# Side-chain replacements in a minibinder against a bacterial DUF4365 domain-containing protein

Target, a bacterial DUF4365 domain-containing protein: MIDFIKSELKTFDLELTSKQNGREGVDFLIGDNQLYLKSIDLDTTQRSIKIAKQDLGELRDKLFVALILIIDKEPKVVYLIPSKNLSQSDSNIFIENNVSLMPSLSNWEIKVSSNTIQELIKYALENMTDKLKS

Starting minibinder: MTREEAEAAIRERYPDPEIAERELRIFRFLYYLAIHLDVLRHFNPDNPEIVDGYAERSLRRLR

In silico complex, binder last:
């Protein structure tokens, strides 16, 4: 996973670095931007991912979810999703799940399905590089 | 052939940097389009019209 995203970023003259005191394999930096790395294996029946709200903390301009799609056992594409987009109301892609009886289980959900995939392509790395270079 | 190898071949074929950059932009557009079509095919294995429609709309943007 990490070698794939490093290689894709290098095409755009961007460097992925580890975050000091970050979670190994999860927390990275591109300049001032923080990335939360997540993958989804589309060779399975999985068609959404969930990220605990406590794992992301406050949604902010310099925080992105880097979502890697795995197809045929290979990483295929990276979507860079601004964390602030996760809280969009009325989205069929980004779902907020609040678990009132167990708030530590509350999460941000990203649907990766036939109904959402065309909109998700807009977050492909080649479309998002300008947001990382500011 | 890798994307890097294909881009190097384009630079070698077109010594004029303005022509080479235009050809590289076209190649990169088509390279990423092919990836997106593969992703769409994964979600729409029985519906080639969805993939073909996306390709058709995307290719119009080259004009």
């Amino acid at each position: 996973m990490i070698d794939f995203i490093k290689s894709e970023l290098k095409t755009f003259d961007l460097e992925l670095t580890s975050k000091q005191n970050g979670r190994e394999g999860v927390d990275f930096l591109i300049g001032d931007n923080q990335l939360y790395l997540k993958s989804i294996d589309l060779d399975t029946t999985q068609r959404s991912i969930k990220i605990a709200k406590q794992d992301l903390g406050e949604l902010r301009d310099k925080l992105f979810v880097a979502l890697i799609l795995i197809i045929d056992k290979e990483p295929k594409v990276v979507y860079l999703i601004p964390s602030k987009n996760l809280s969009q109301s009325d989205s069929n892609i980004f779902i907020e799940n609040n678990v009132s009886l167990m708030p530590s289980l509350s999460n941000w959900e990203i649907k990766v399905s036939s109904n959402t995939i065309q909109e998700l392509i807009k977050y492909a790395l080649e479309n998002m590089t300008d947001k990382l270079k500011s | 052939m890798t994307r890097e190898e294909a881009e190097a071949a384009i630079r070698e074929r077109y010594p004029d940097p303005e022509i080479a950059e235009r050809e590289l932009r076209i190649f990169r557009f088509l390279y990423y389009l092919a990836i997106h079509l593969d992703v769409l095919r994964h979600f729409n294995p029985d519906n080639p019209e969805i993939v073909d429609g996306y390709a058709e709309r995307s290719l119009r943007r080259l004009r």

All structures and binding effects described here were predicted by computer, and none was measured.

## R3E and H42R

In the binder's first helix, R3 hydrogen-bonded to the target's T11 and lay against it. H42, in the second helix, hydrogen-bonded to the backbone of target L42 and touched both that residue and I71. Replacing them with glutamate and arginine gave a mutant predicted to bind far more weakly than the starting design.

No reliable bound structure emerged. Reversing the charge at position 3 or putting a long cation beside hydrophobic target residues could each have been costly, and this pair could not distinguish between them.

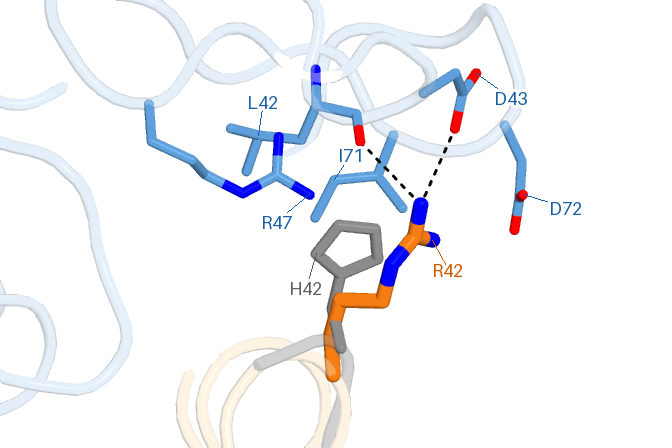
H42R with target L42, D43, R47, I71 and D72, showing the old side chain in gray, the new one in orange and the target's residues in blue. Each close-up shows one of several predicted models, with close polar atoms joined by dashes; the discussion ignores those that don't recur across predictions.

## D38P and Y54H

The binder's D38, in the second helix, rested against target K76 and formed a salt bridge with it, while Y54 in the third helix touched target I121. Predicted binding fell steeply with proline and histidine in their places, so the starting design remained the current lead.

The mutant could not be placed on the target with confidence. Proline removed the charge and may have distorted the helix, since it lacks a backbone NH. Histidine also offered I121 a smaller, more polar ring, so either replacement could have contributed.

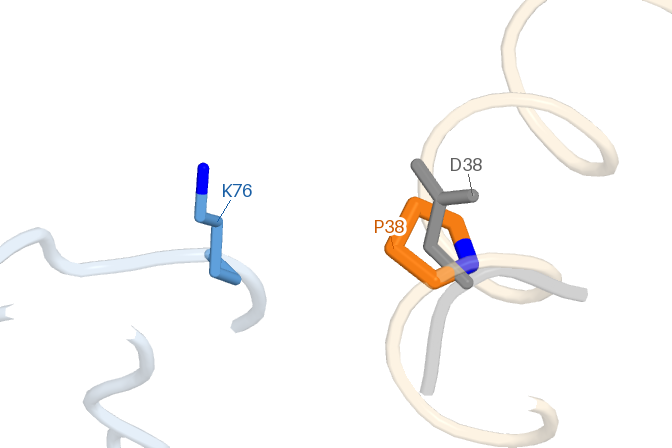
D38P beside the target's K76.

## R3K

This replacement kept the positive charge of binder R3, the partner of target T11, but exchanged its flat guanidinium group for a compact amine. The mutant was predicted to bind more tightly and became the current lead.

K3 retained the hydrogen bond to T11 and added a salt bridge with target E8. Elsewhere on the binder, R28 settled against T11 and Y32 gained a hydrogen bond to E8, while I35 lost target V77 and D38 lost K76. Lysine probably paired more readily with E8, and the stronger polar network there seemed to outweigh those losses.

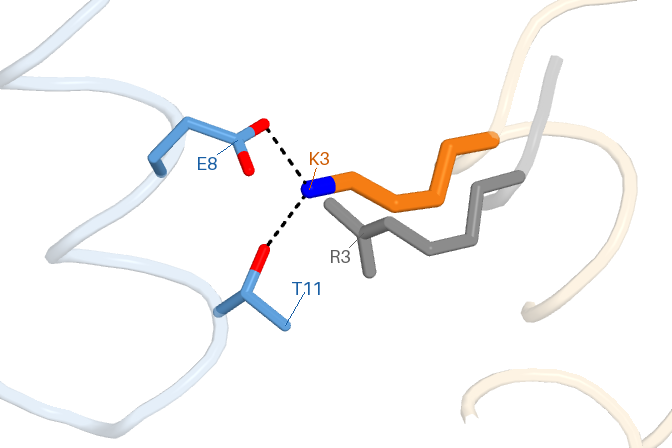
R3K with the target's E8 and T11.

## Y32I

Y32, in the binder's second helix, lay against target F12 and E126 and now also hydrogen-bonded to E8. With isoleucine there, the mutant was predicted to bind much more weakly than the current lead.

It had no dependable pose to inspect. Isoleucine is short and branched, with neither a ring nor a hydroxyl, so it probably could not reproduce tyrosine's packing or its polar contact.

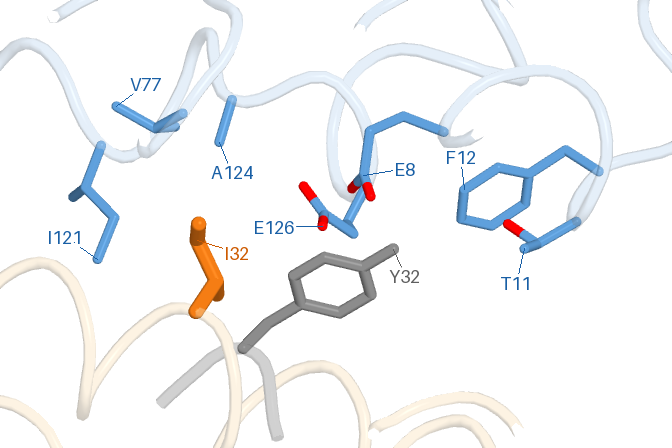
Y32I amid target E8, T11, F12, V77, I121, A124 and E126.

## Y32F

Phenylalanine removed only the hydroxyl of binder Y32, the group bonded to target E8. Predicted binding weakened, though less than with isoleucine, and tyrosine stayed.

F32 still touched target F12 and E126. The binder's I35 and D38 recovered their contacts with V77 and K76, but its Y54 left I121. Together, the two mutants suggested that the ring supplied important packing and the hydroxyl added a useful link to E8.

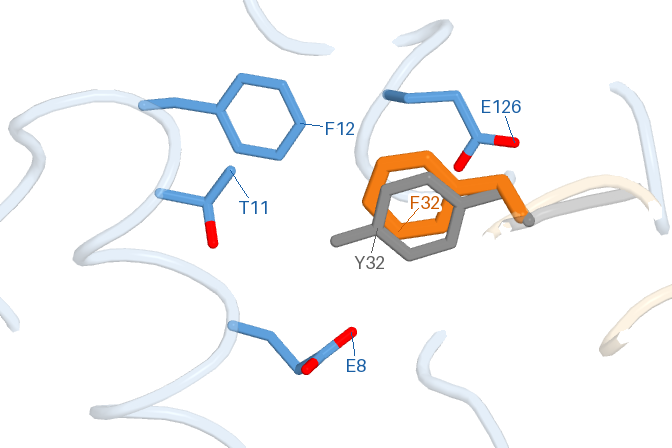
Y32F with target E8, T11, F12 and E126.

## V39L

The binder's V39 sat in the second helix against target I117. Lengthening it to leucine produced a mutant predicted to bind more weakly, which was dropped.

L39 touched target L69 and V77 instead of I117, and binder H42 lost both its packing and its backbone hydrogen bond with target L42. The larger side chain may have nudged the helix out of place, so extra hydrophobic bulk was no advantage here.

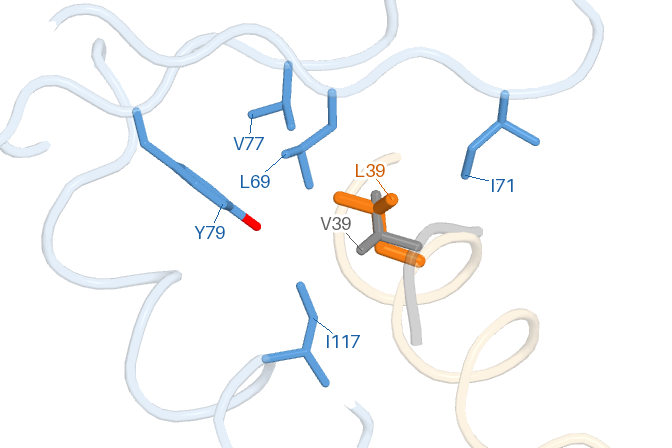
V39L among target L69, I71, V77, Y79 and I117.

## H36L and H42F

Both histidines of the binder's second helix were exchanged for hydrophobic residues. H36 had touched target I121 and hydrogen-bonded to E126, and H42 had contacted target L42 and I71. The prediction was for far weaker binding, and the current lead was unchanged.

No convincing complex was obtained. Neither new side chain could make its predecessor's hydrogen bond, but this mutant alone did not reveal which replacement mattered.

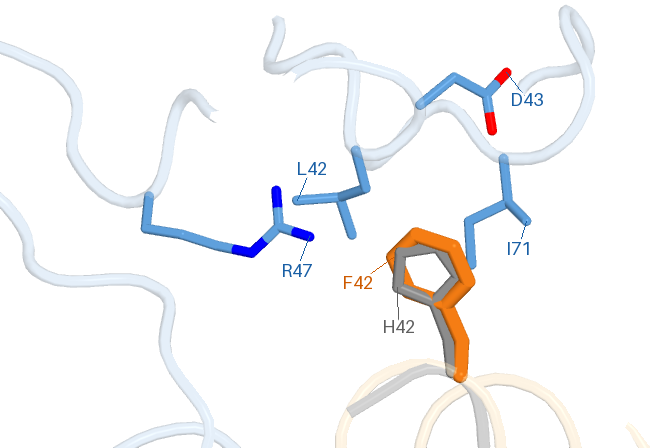
H42F laid onto the earlier design's pose, with target L42, D43, R47 and I71.

## E4H

E4, in the binder's first helix, hydrogen-bonded to target S7. The histidine mutant was predicted to bind about as tightly as the current lead and was not kept.

H4 also hydrogen-bonded to S7. A serine hydroxyl can pair with many polar groups, which probably made the negative charge dispensable.

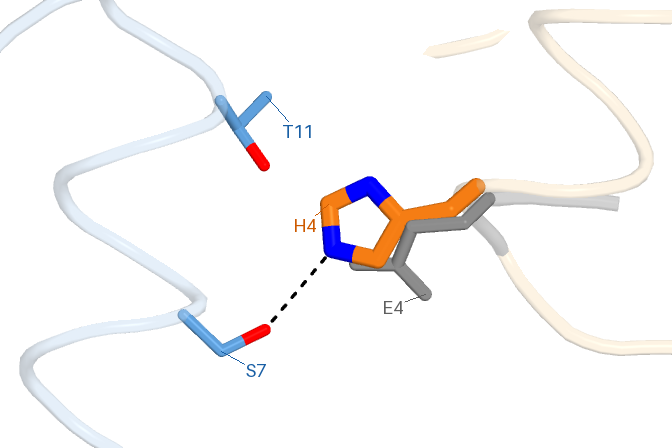
E4H near target S7 and T11.

## K3E

This replacement reversed the charge of binder K3, which formed a salt bridge with target E8 and a hydrogen bond with T11. Predicted binding became far weaker, and lysine stayed.

Without a trustworthy pose, the reason could only be inferred: glutamate would forfeit the salt bridge and repel E8. It also suggested that E3 alone could account for the earlier R3E and H42R result, leaving the effect of R42 unknown.

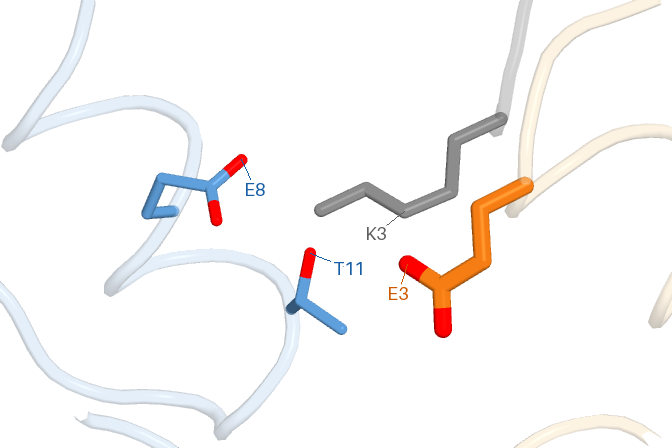
K3E with target E8 and T11.

## E4D

Aspartate shortened binder E4, the hydrogen-bond partner of target S7, by a methylene group. Predicted binding was essentially unchanged, and the current lead kept glutamate.

D4 made no lasting contact with the target. The bond to S7 therefore appeared to contribute little.

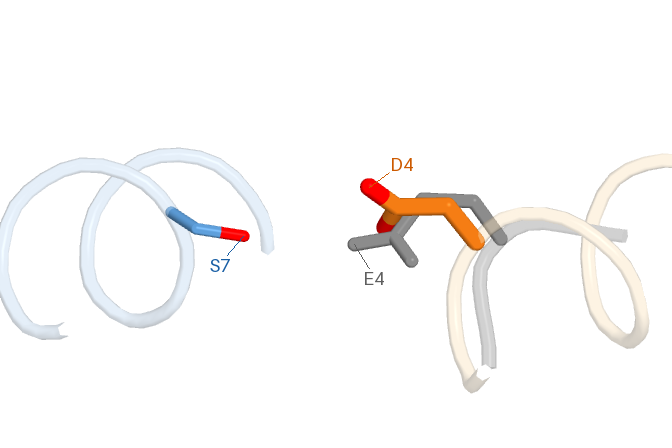
E4D beside target S7.

## K3S

Here the binder's K3, which reached target E8 and T11, gave way to a small, neutral serine. This mutant was predicted to bind more weakly and was set aside.

S3 had no persistent partner on the target, and the binder also lost the contacts from R28 to T11 and from Y32 to E8. Its I35 and Y54 picked up target V77 and Q118, apparently without making up the difference. Lysine thus seemed to support its neighbors' contacts as well as its own.

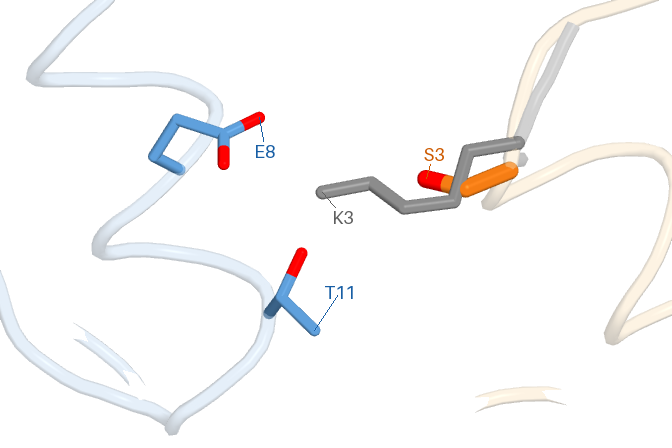
K3S with target E8 and T11.

## Y32H and Y54L

Two binder tyrosines were replaced: Y32, which contacted target E8, F12 and E126, and Y54, which touched I121. A large loss of binding was predicted, so neither replacement was carried forward.

The bound arrangement was too uncertain to interpret. Histidine's smaller ring and shorter reach made position 32 a plausible cause, given its earlier sensitivity, but Y54L was never tested alone.

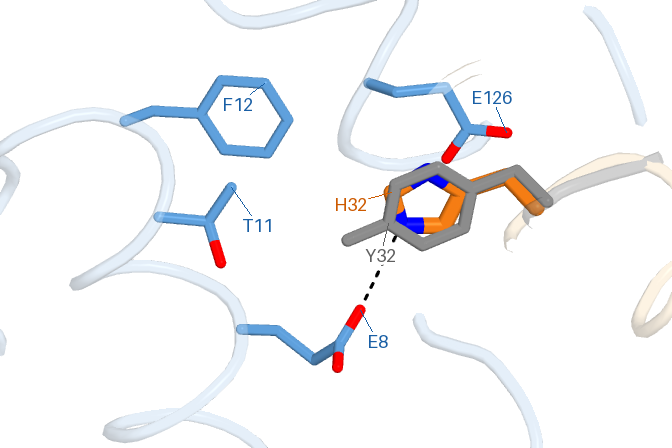
Y32H with target E8, T11, F12 and E126.

## H42F

This time phenylalanine was introduced by itself at binder H42, which touched target L42 and I71 and hydrogen-bonded to the L42 backbone. The mutant was predicted to bind more tightly and took over as the current lead, with K3 retained.

F42 lay against target L42, I71 and R47, the last of which binder F43 no longer touched. A larger nonpolar ring probably suited this largely hydrophobic patch well enough to repay the lost hydrogen bond. The result also pointed to H36L as the likely problem when the two replacements were combined.

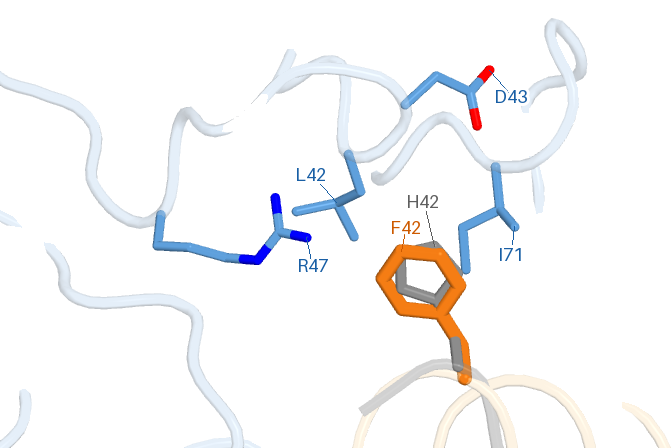
H42F with target L42, D43, R47 and I71.

## E4R and F43Y

Binder E4 hydrogen-bonded to target S7, while F43, in the second helix, nestled among target L42, V112, S113, S114 and I117. With arginine and tyrosine in these positions, the mutant was predicted to bind far more weakly and was discarded.

R4 came close to the target's like-charged K10. Y43 kept the ring's contacts and added a hydrogen bond to the V112 backbone. Binder L40 gained target Q118, but F42 lost I71. Charge repulsion or a shift caused by the new hydroxyl might have been responsible, and neither replacement was isolated.

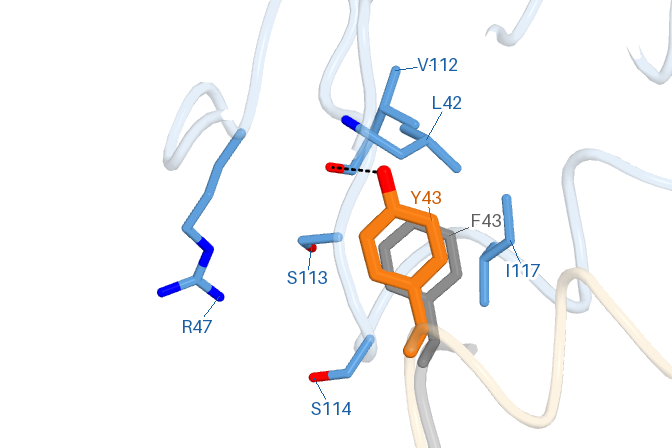
F43Y among target L42, R47, V112, S113, S114 and I117.

## D38E and N44L

In the current lead, binder D38 had no steady hold on the target, and N44, in the loop after the second helix, only grazed target S114. Tighter binding was predicted for the glutamate and leucine mutant, which became the current lead.

E38 lay against target K76 and restored the salt bridge, plausibly through its longer reach. L44 merely brushed S114 and Q118, while binder L40 gained contacts with target I117 and Q118. Both the ion pair and the added packing could have helped, so the credit could not be assigned to one replacement.

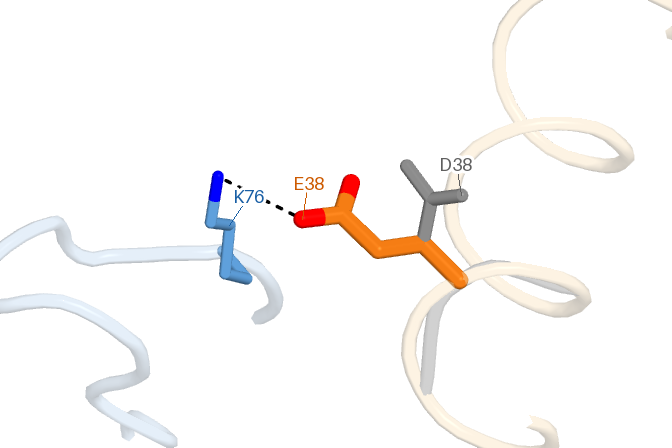
D38E beside target K76.

## K3P

Proline replaced the binder's K3, the partner of target E8 and T11, near the start of the first helix. The mutant was predicted to bind more weakly, and lysine was retained.

P3 made no sustained target contact. As with serine, binder R28 lost T11 and Y32 lost E8, and this time L40 also left Q118. Proline is often tolerated in a helix's first turn, so the missing lysine side chain was a likelier explanation than a damaged helix.

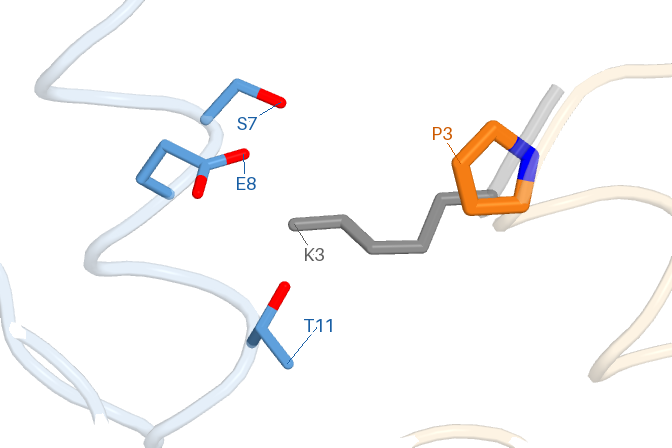
K3P near target S7, E8 and T11.

## The final design and the target's preferences

The best design carried R3K, D38E, H42F and N44L. It had a confidently modelled interface and was predicted to bind far more tightly than the starting design.

Final minibinder: MTKEEAEAAIRERYPDPEIAERELRIFRFLYYLAIHLEVLRFFLPDNPEIVDGYAERSLRRLR

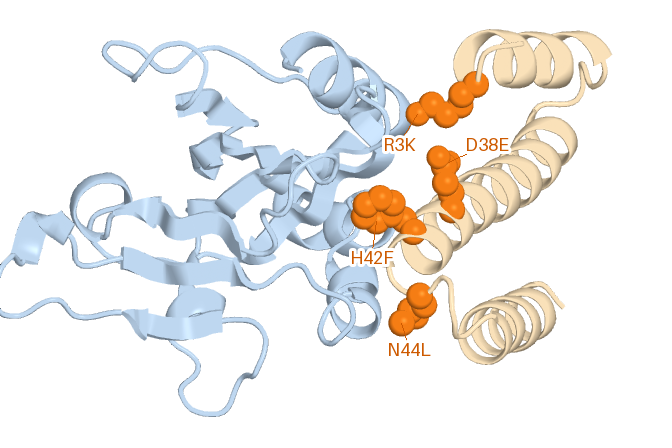
The whole final complex, with the target in pale blue, the binder in pale orange and the side chains that differ from the start as orange spheres.

The predictions favored a polar network around target E8 and T11, made by binder K3, R28 and Y32. Position 3 did best with lysine, and position 32 with both the ring and the hydroxyl of tyrosine. Position 4 tolerated glutamate, aspartate or histidine.

Along the second helix, they favored a compact V39 against target I117 and the nonpolar ring of F42 against target L42 and I71. Binder F43, L40 and Y54 covered the surface from V112 to I121, although none was varied alone. More tentatively, the results supported keeping H36 for target E126 and using glutamate at position 38 to reach K76.

The clearest things to avoid for predicted binding were an acid at position 3 and loss of the ring at position 32. Serine or proline at 3, phenylalanine at 32 and leucine at 39 carried smaller penalties. Arginine at 4, leucine at 36, proline at 38 and tyrosine at 43 remained suspect, having been tried only in pairs.